# Fitting a nanobody to a RidA surface of mixed chemistry

How do you cover a hydrophobic patch when glutamates and arginines crowd its edges? Burying nonpolar surface pays, but stripping water from a charge is costly unless it finds a new partner. That was the problem at this site on a RidA family protein from Hyphomicrobiales. Every structure and effect described here was computed by a predictive model, not measured.

Target: MESNLTPVFPSDPARPSFSQGMILKGSGMFVSSGHIGVDDDGKLVVSSLEDQVVAVFEGIGRTLIAAGLGFEHVARVTYYITDLEPRIMEAVRKVRNRYLRADAPPASVLIGISALPDPGARIEVEVVAVVP

Starting nanobody: EVQLVESGGGLVQPGGSLRLSCAASGFTLNNRILIGWVRRAPGKGEELVARILPDGSYTSYADSVKGRFTISADISKNTAYLQMNSLRVEDTAVYYCAKSKTFALDSESAFDYWGQGTLVTVSS

A model of the two together, with the target as the first chain:
């Protein structure tokens, strides 16, 4: 049985929250646009940082499902965060642990940036997934 | 009131088959709601076995059951199913049907309504 995703570590980490790399073996790749934390009406979620991060992942979930995929197919996650500081980082860690595979954690990049087009948006996320 | 009622569990020999049913009421199966099967074995944590978008456009399976189990749904009967073939002793568990509220992979955070569970025992 060949896995579609094989995490790569140059050495054996005790408890990795992300993989150093990811080998994709499938029929193709899915790449998403960036997603910000909007509700079903397309309005930015501002009730809390955690709620905005949840809205980002739910939006990505809807996009994946429309392509016949799920979070189990995600190979890489890239985070763009305005005003990078402990509260948004805590929200990101808490929320991503609910959505992403623990046994094959995606390759990840998280970068602080100066701004997003919507002034209230604190985070934008894109993913790369394997198509089995 | 949202309810999920499982049926079809029982005792079966290794290599045998069972079909579990999950009858939904209080909501209609549709293409915005994932339905899942989660199992709990004695002394072990929860395992998300399978999920389906009811029109069949998305399904997922745990690696431990791929090729042996098939999830399906019949929207006209408001019912989801888990066909379990080539059963093994390690498949022994209480199987719960659950309705998603999120796309999370973590079963505790993904599901807002759970059935009562149906016991599957695989034993000679």
């Amino acid at each position: 049985m060949e896995s579609n995703l094989t995490p790569v570590f140059p050495s054996d980490p005790a408890r990795p929250s992300f993989s150093q790399g990811m080998i994709l073996k499938g029929s193709g790749m899915f790449v998403s646009s960036g997603h910000i934390g909007v509700d079903d009406d397309g309005k930015l979620v501002v009730s809390s940082l955690e709620d905005q991060v949840v809205a980002v992942f739910e939006g990505i979930g809807r996009t994946l499902i429309a392509a016949g995929l799920g979070f189990e197919h995600v190979a890489r996650v890239t985070y763009y965060i305005t005003d990078l500081e402990p509260r948004i980082m805590e929200a990101v860690r808490k929320v991503r642990n609910r959505y992403l595979r623990a046994d094959a954690p995606p390759a990840s990049v998280l970068i602080g940036i100066s701004a997003l087009p919507d002034p209230g948006a604190r985070i934008e996320v894109e993913v790369v997934a394997v198509v089995p | 009131e949202v309810q999920l009622v499982e049926s079809g569990g029982g005792l079966v020999q290794p290599g045998g088959s069972l079909r579990l049913s999950c009858a939904a009421s209080g909501f209609t199966l549709n293409n915005r709601i994932l339905i899942g099967w989660v199992r709990r074995a004695p002394g072990k944590g929860e395992e998300l076995v399978a999920r389906i978008l009811p029109d069949g456009s998305y399904t997922s399976y745990a690696d431990s059951v791929k090729g042996r189990f098939t999830i399906s749904a019949d929207i006209s009967k408001n019912t989801a199913y888990l066909q379990m073939n080539s059963l093994r002793v390690e498949d022994t568990a209480v199987y719960y049907c659950a309705k998603s509220k999120t796309f999370a992979l973590d079963s505790e955070s993904a599901f807002d309504y759970w059935g009562q569970g149906t016991l599957v025992t695989v034993s000679s």

Numbering is sequential along each chain, with no antibody scheme. Each variant was built from, and compared with, the best design up to that point, called the parent.

## The CDR2 edge

Relative to the starting parent, the variant with Tyr58 to Phe and Asp106 to Asn was predicted to bind worse. Binder Tyr58 had rested against target Ile65, Leu69, Gly70 and Glu72, hydrogen bonding to the glutamate, while binder Asp106 held target Arg98 through packing and a backbone hydrogen bond. Phe removed a hydroxyl and Asn removed a charge. The variant could not be placed reliably, so neither loss could be blamed.

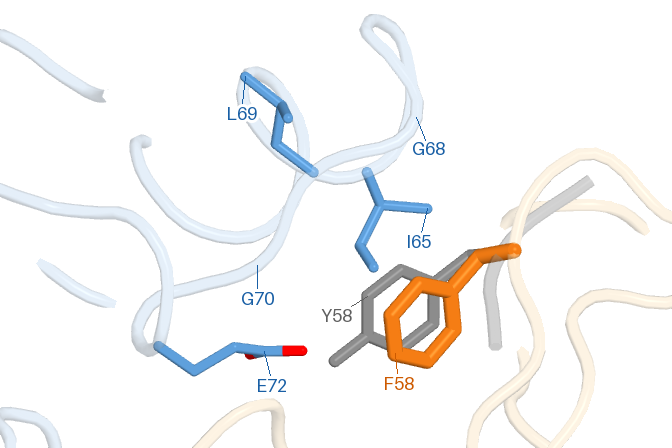
Tyr58 to Phe, with the old side chain in gray, the new one in orange, and target Ile65, Leu69, Gly70 and Glu72 in blue. Here and below, any dashes link polar atoms that lie close in one sampled model; a bond that most other predictions lack is treated as absent in the text.

If I had to sum up the prediction for Arg51 to Gly with Tyr58 to Arg in a word, it'd be worse. Binder Arg51 had only grazed target Glu72, whereas the tyrosine covered nonpolar surface. Trading that ring for a flexible cation may have hurt, as may a glycine that loosened CDR2, but no dependable complex emerged to check.

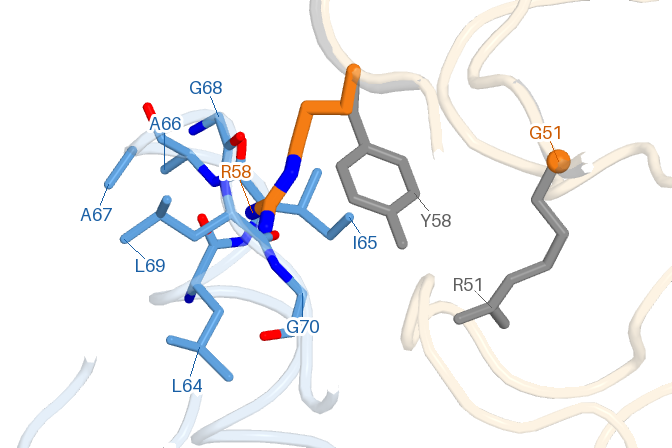
Tyr58 to Arg and Arg51 to Gly, overlaid on the parent's pose near target Leu64 through Gly70.

## The CDR3 tip and its flanks

Bottom line on Tyr58 to Leu, Lys101 to Glu and Leu105 to Ile: poorer predicted binding. Binder Leu105 had nestled among target Phe71, Glu72, Tyr99 and Arg101, its backbone bonded to Arg98. Isoleucine branches closer to the backbone and might have fitted differently. The variant also lost an aromatic ring and reversed a charge at the fringe of target Glu58. Its placement was uncertain, leaving several suspects.

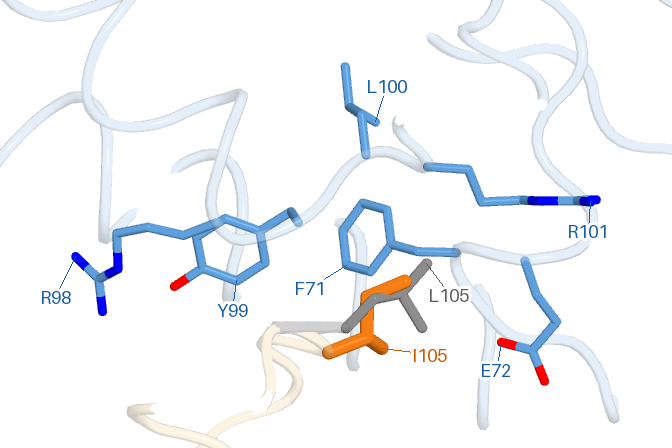
Leu105 to Ile beside target Phe71, Glu72 and Arg98 through Arg101.

The variant with Thr102 to Leu, Ala104 to Phe and Leu105 to His was one to drop, with weaker modelled binding. Binder Thr102 had leaned on target Glu58, and binder Ala104 on target Arg98 and Tyr99. Bulkier side chains could have crowded those spots, and histidine was a more polar occupant for the leucine's site. Without a trustworthy pose, both ideas stayed guesses.

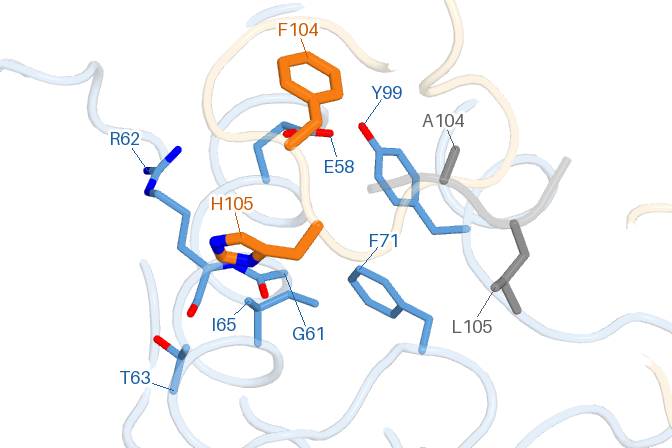
Leu105 to His and Ala104 to Phe, laid onto the parent's pose near target Glu58, Ile65, Phe71 and Tyr99.

With Lys101 to Pro and Asp106 to Asn in place, the target was predicted to be engaged less well than by the parent. The lysine had hardly reached target Glu58, so there was little direct contact to lose. Proline may have constrained the loop, or neutralizing the aspartate may have reduced attraction to target Arg98. The geometry was too uncertain to say.

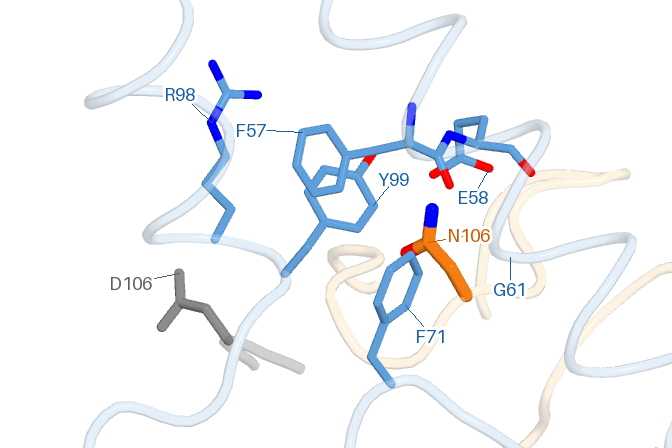
Asp106 to Asn, superimposed on the parent's pose near target Arg98 and Tyr99.

Across CDR2 and CDR3, Ser57 to Arg and Phe103 to Ala weakened computed binding. Binder Ser57 had merely brushed target Gly68, but Phe103 spread over target Glu58, Gly61, Arg62, Ile65 and Phe71, with a backbone hydrogen bond to Glu58. A glycine in a helix leaves room for a ring to lie close, and alanine could hardly fill it. That seemed the likelier cause, although the substitutions came together and gave no clear binding mode.

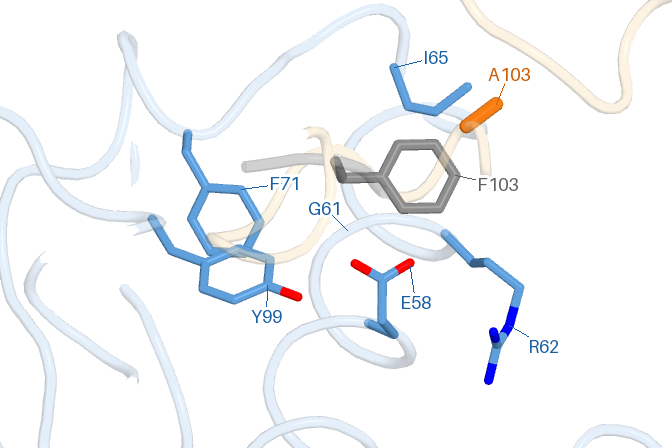
Phe103 to Ala, overlaid on the parent's pose against target Glu58, Gly61, Arg62, Ile65 and Phe71.

Relative to the parent, the variant with Tyr58 to Trp and Leu105 to Met was expected to bind worse. Both original residues had touched target Glu72 along with hydrophobic neighbors. Both replacements were still largely nonpolar, so a wider ring or a floppier chain may have been the wrong shape. No convincing complex resulted, and the starting design remained the parent.

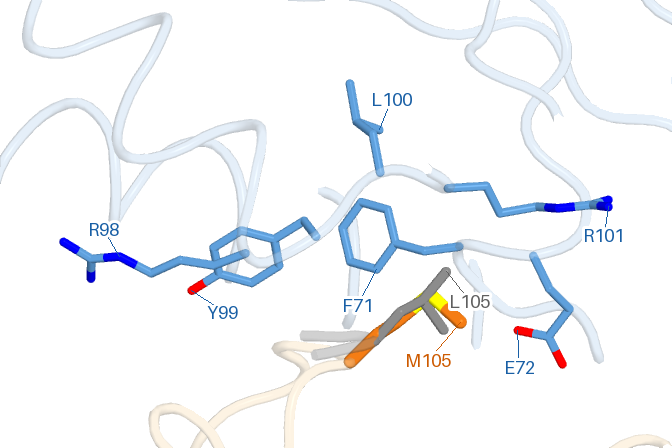
Leu105 to Met among target Phe71, Glu72, Tyr99 and Arg101.

## Around target Glu72 and Arg98

In a word, the prediction for Tyr58 to Phe, Asp106 to Asn and Ser109 to Trp was better, and by a wide margin. Binder Phe58 gave up target Glu72, kept Ile65, Leu69 and Gly70, and added Gly68. Binder Ser60 now packed against and hydrogen bonded to Glu72, which also formed a salt bridge with binder Arg51, while framework Asp63 gained a hydrogen bond to target Ser3. Asn106 preserved the aspartate's contacts, and Trp109 lay against target Arg98, which serine had scarcely reached.

The first two substitutions had fared worse by themselves, so the tryptophan made the difference in this background. A broad indole suits arginine's flat cationic head and aliphatic stem, and plausibly anchored the loop. All three substitutions were carried forward in the new parent.

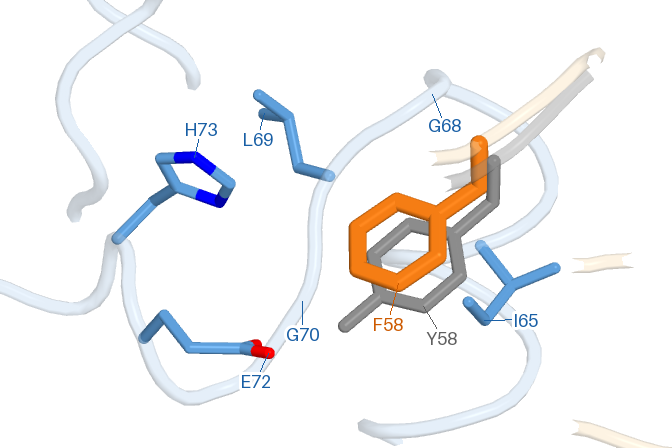
Tyr58 to Phe beside target Ile65, Gly68, Leu69, Gly70 and Glu72.

## The helix face at target Gly61

Bottom line on Phe103 to Tyr with Ala104 to Gly: much poorer predicted binding. The parent's ring lay over target Gly61, Ile65 and Phe71, where an added hydroxyl might have lacked room or a partner. Glycine also removed the methyl that touched target Arg98 and Tyr99, and could have slackened the loop. No reliable pose was available to separate these effects.

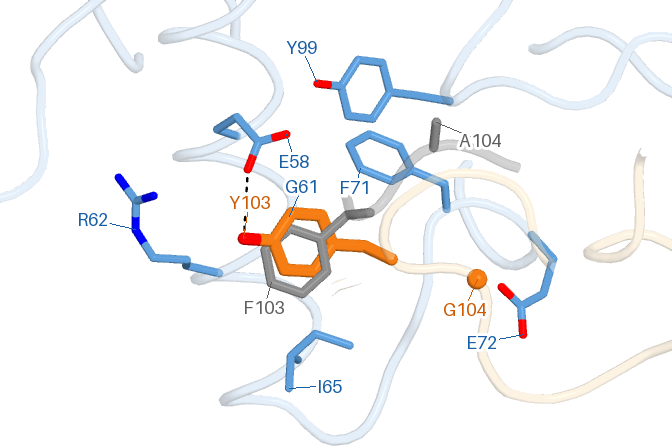
Phe103 to Tyr and Ala104 to Gly near target Gly61, Ile65, Phe71 and Tyr99.

The variant with Arg51 to Tyr, Thr102 to Met and Phe103 to Tyr was a discard, modelled as binding far worse. It removed the charge that paired with target Glu72, lengthened the side chain beside target Glu58, and could not be placed with confidence. Tyr103 had now appeared in two large losses, though never alone.

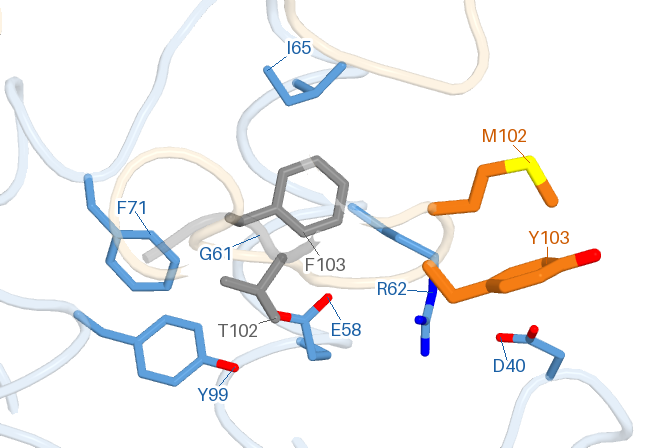
Phe103 to Tyr and Thr102 to Met, laid onto the parent's pose near target Glu58, Arg62, Ile65 and Phe71.

## The charged rim

With Leu34 to Ile and Trp109 to Asp in place, predicted engagement of the target fell far below the parent's. Leu34, in CDR1, had touched target Ile65, and the indole had covered target Arg98. Aspartate offered a complementary charge but much less surface. Lost packing at either position could have mattered, but the new contacts could not be established.

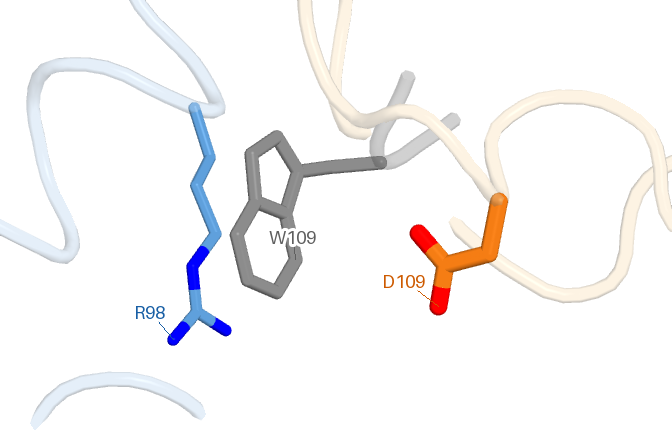
Trp109 to Asp beside target Arg98.

At three positions facing charged residues, Arg51 to Gly, Thr102 to Gln and Asn106 to His sharply weakened computed binding. The parent's residues had met target Glu72, Glu58 and Arg98, respectively. Glycine could not make the salt bridge, and histidine's bulk might have disturbed the backbone bond to Arg98. The complex was too poorly defined to apportion blame.

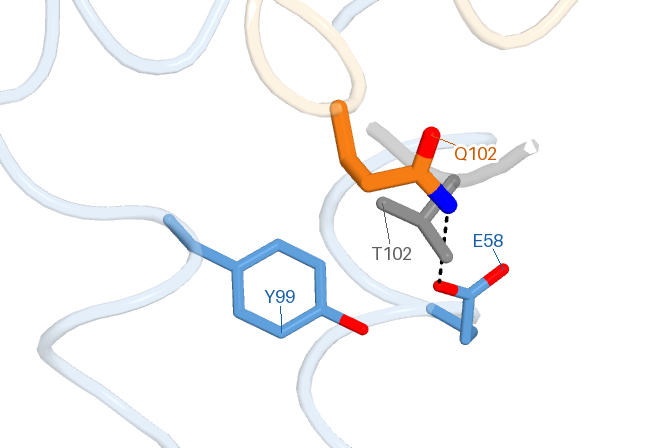
Thr102 to Gln near target Glu58 and Tyr99.

Relative to the parent, the variant with Phe58 to Tyr, Ser100 to Leu and Trp109 to Tyr was predicted to bind far worse. It restored a hydroxyl near target Leu69 and Gly70, shrank the ring on target Arg98, and enlarged a binder residue with no consistent target contact. Tyrosine may have been an inadequate stand-in for the indole, or leucine may have reshaped CDR3. No credible pose settled it.

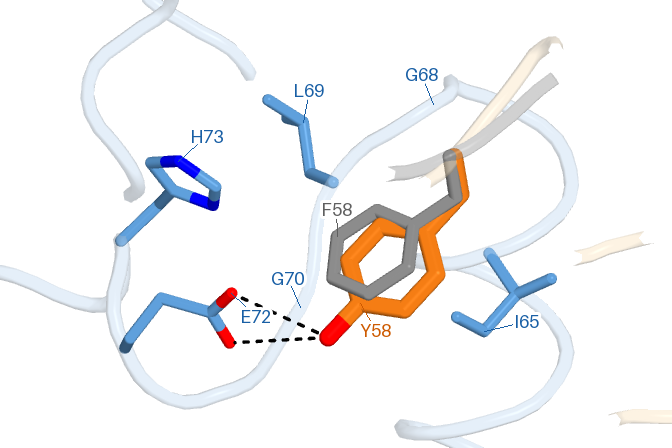
Phe58 to Tyr beside target Ile65, Gly68, Leu69, Gly70 and Glu72.

My one-word summary of the prediction for Thr102 to Ser with Ser107 to Ile would be better. Threonine had packed against target Glu58, whereas serine only skimmed Glu58 and Tyr99. Binder position 107 had no lasting target contact before or after, and Phe58 lost its contact with target Gly68. The contacts did not explain the gain. Both substitutions passed into the new parent.

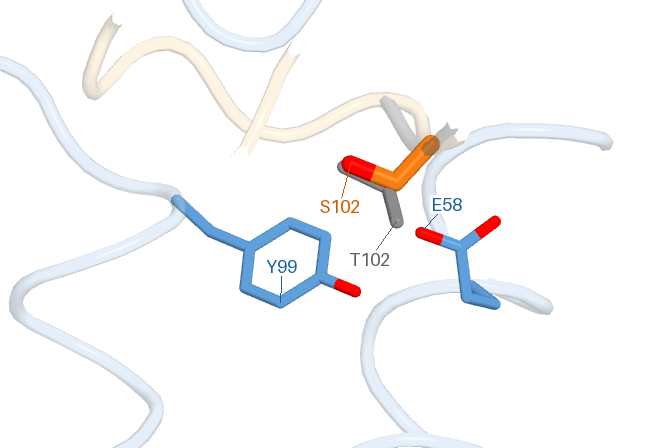
Thr102 to Ser near target Glu58 and Tyr99.

Bottom line on Glu108 to Ala with Trp109 to Asp: poorer modelled binding. Binder Asp109 still touched target Arg98 and even formed a salt bridge with it, while Phe58 regained target Gly68. Neither residue at binder position 108 steadily met the target. An ion pair competing with water may have been worth less than the indole's packing, although an indirect effect of Ala108 remained possible. The parent was kept.

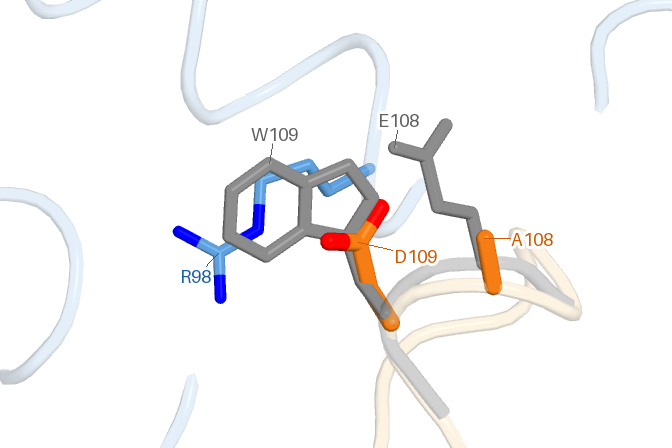
Trp109 to Asp and Glu108 to Ala, shown with target Arg98.

## The interface as a whole

The best design carried Tyr58 to Phe, Thr102 to Ser, Asp106 to Asn, Ser107 to Ile and Ser109 to Trp. It was predicted to bind far better than the start, with moderate confidence in the modelled interface.

Final nanobody: EVQLVESGGGLVQPGGSLRLSCAASGFTLNNRILIGWVRRAPGKGEELVARILPDGSFTSYADSVKGRFTISADISKNTAYLQMNSLRVEDTAVYYCAKSKSFALNIEWAFDYWGQGTLVTVSS

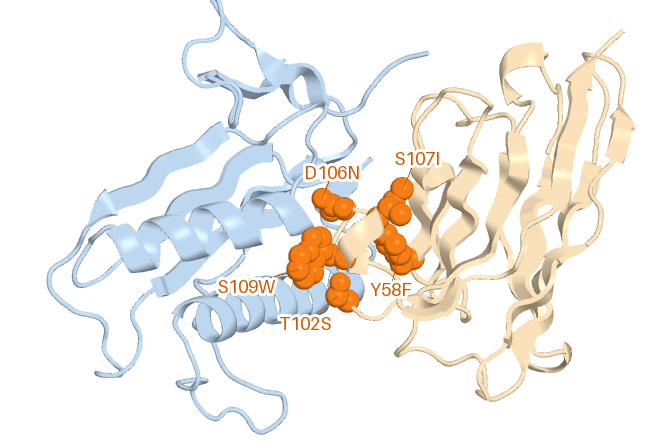
The final complex, with the target in pale blue, the binder in pale orange, and side chains that differ from the start as orange spheres.

The predictions favored a hydrophobic core on the binder: Phe103 over target Gly61, Ile65 and Phe71, a small Ala104 beside target Tyr99, and Leu105 against target Phe71 and Tyr99. Binder Phe58 covered the neighboring loop, though it was favored only in designs that also had Trp109. That tryptophan on target Arg98 was the best-supported single choice, and the backbones of binder residues 105 and 106 held the same arginine. Around the rim, binder Arg51 and Ser60 served target Glu72, and framework Asp63 paired with target Arg101.

The predictions disfavored variants that shrank or hydroxylated binder Phe103, reshaped Leu105, enlarged position 102, removed Arg51 or traded Trp109 for a charge. Those substitutions always came with others, so each is a caution rather than a rule.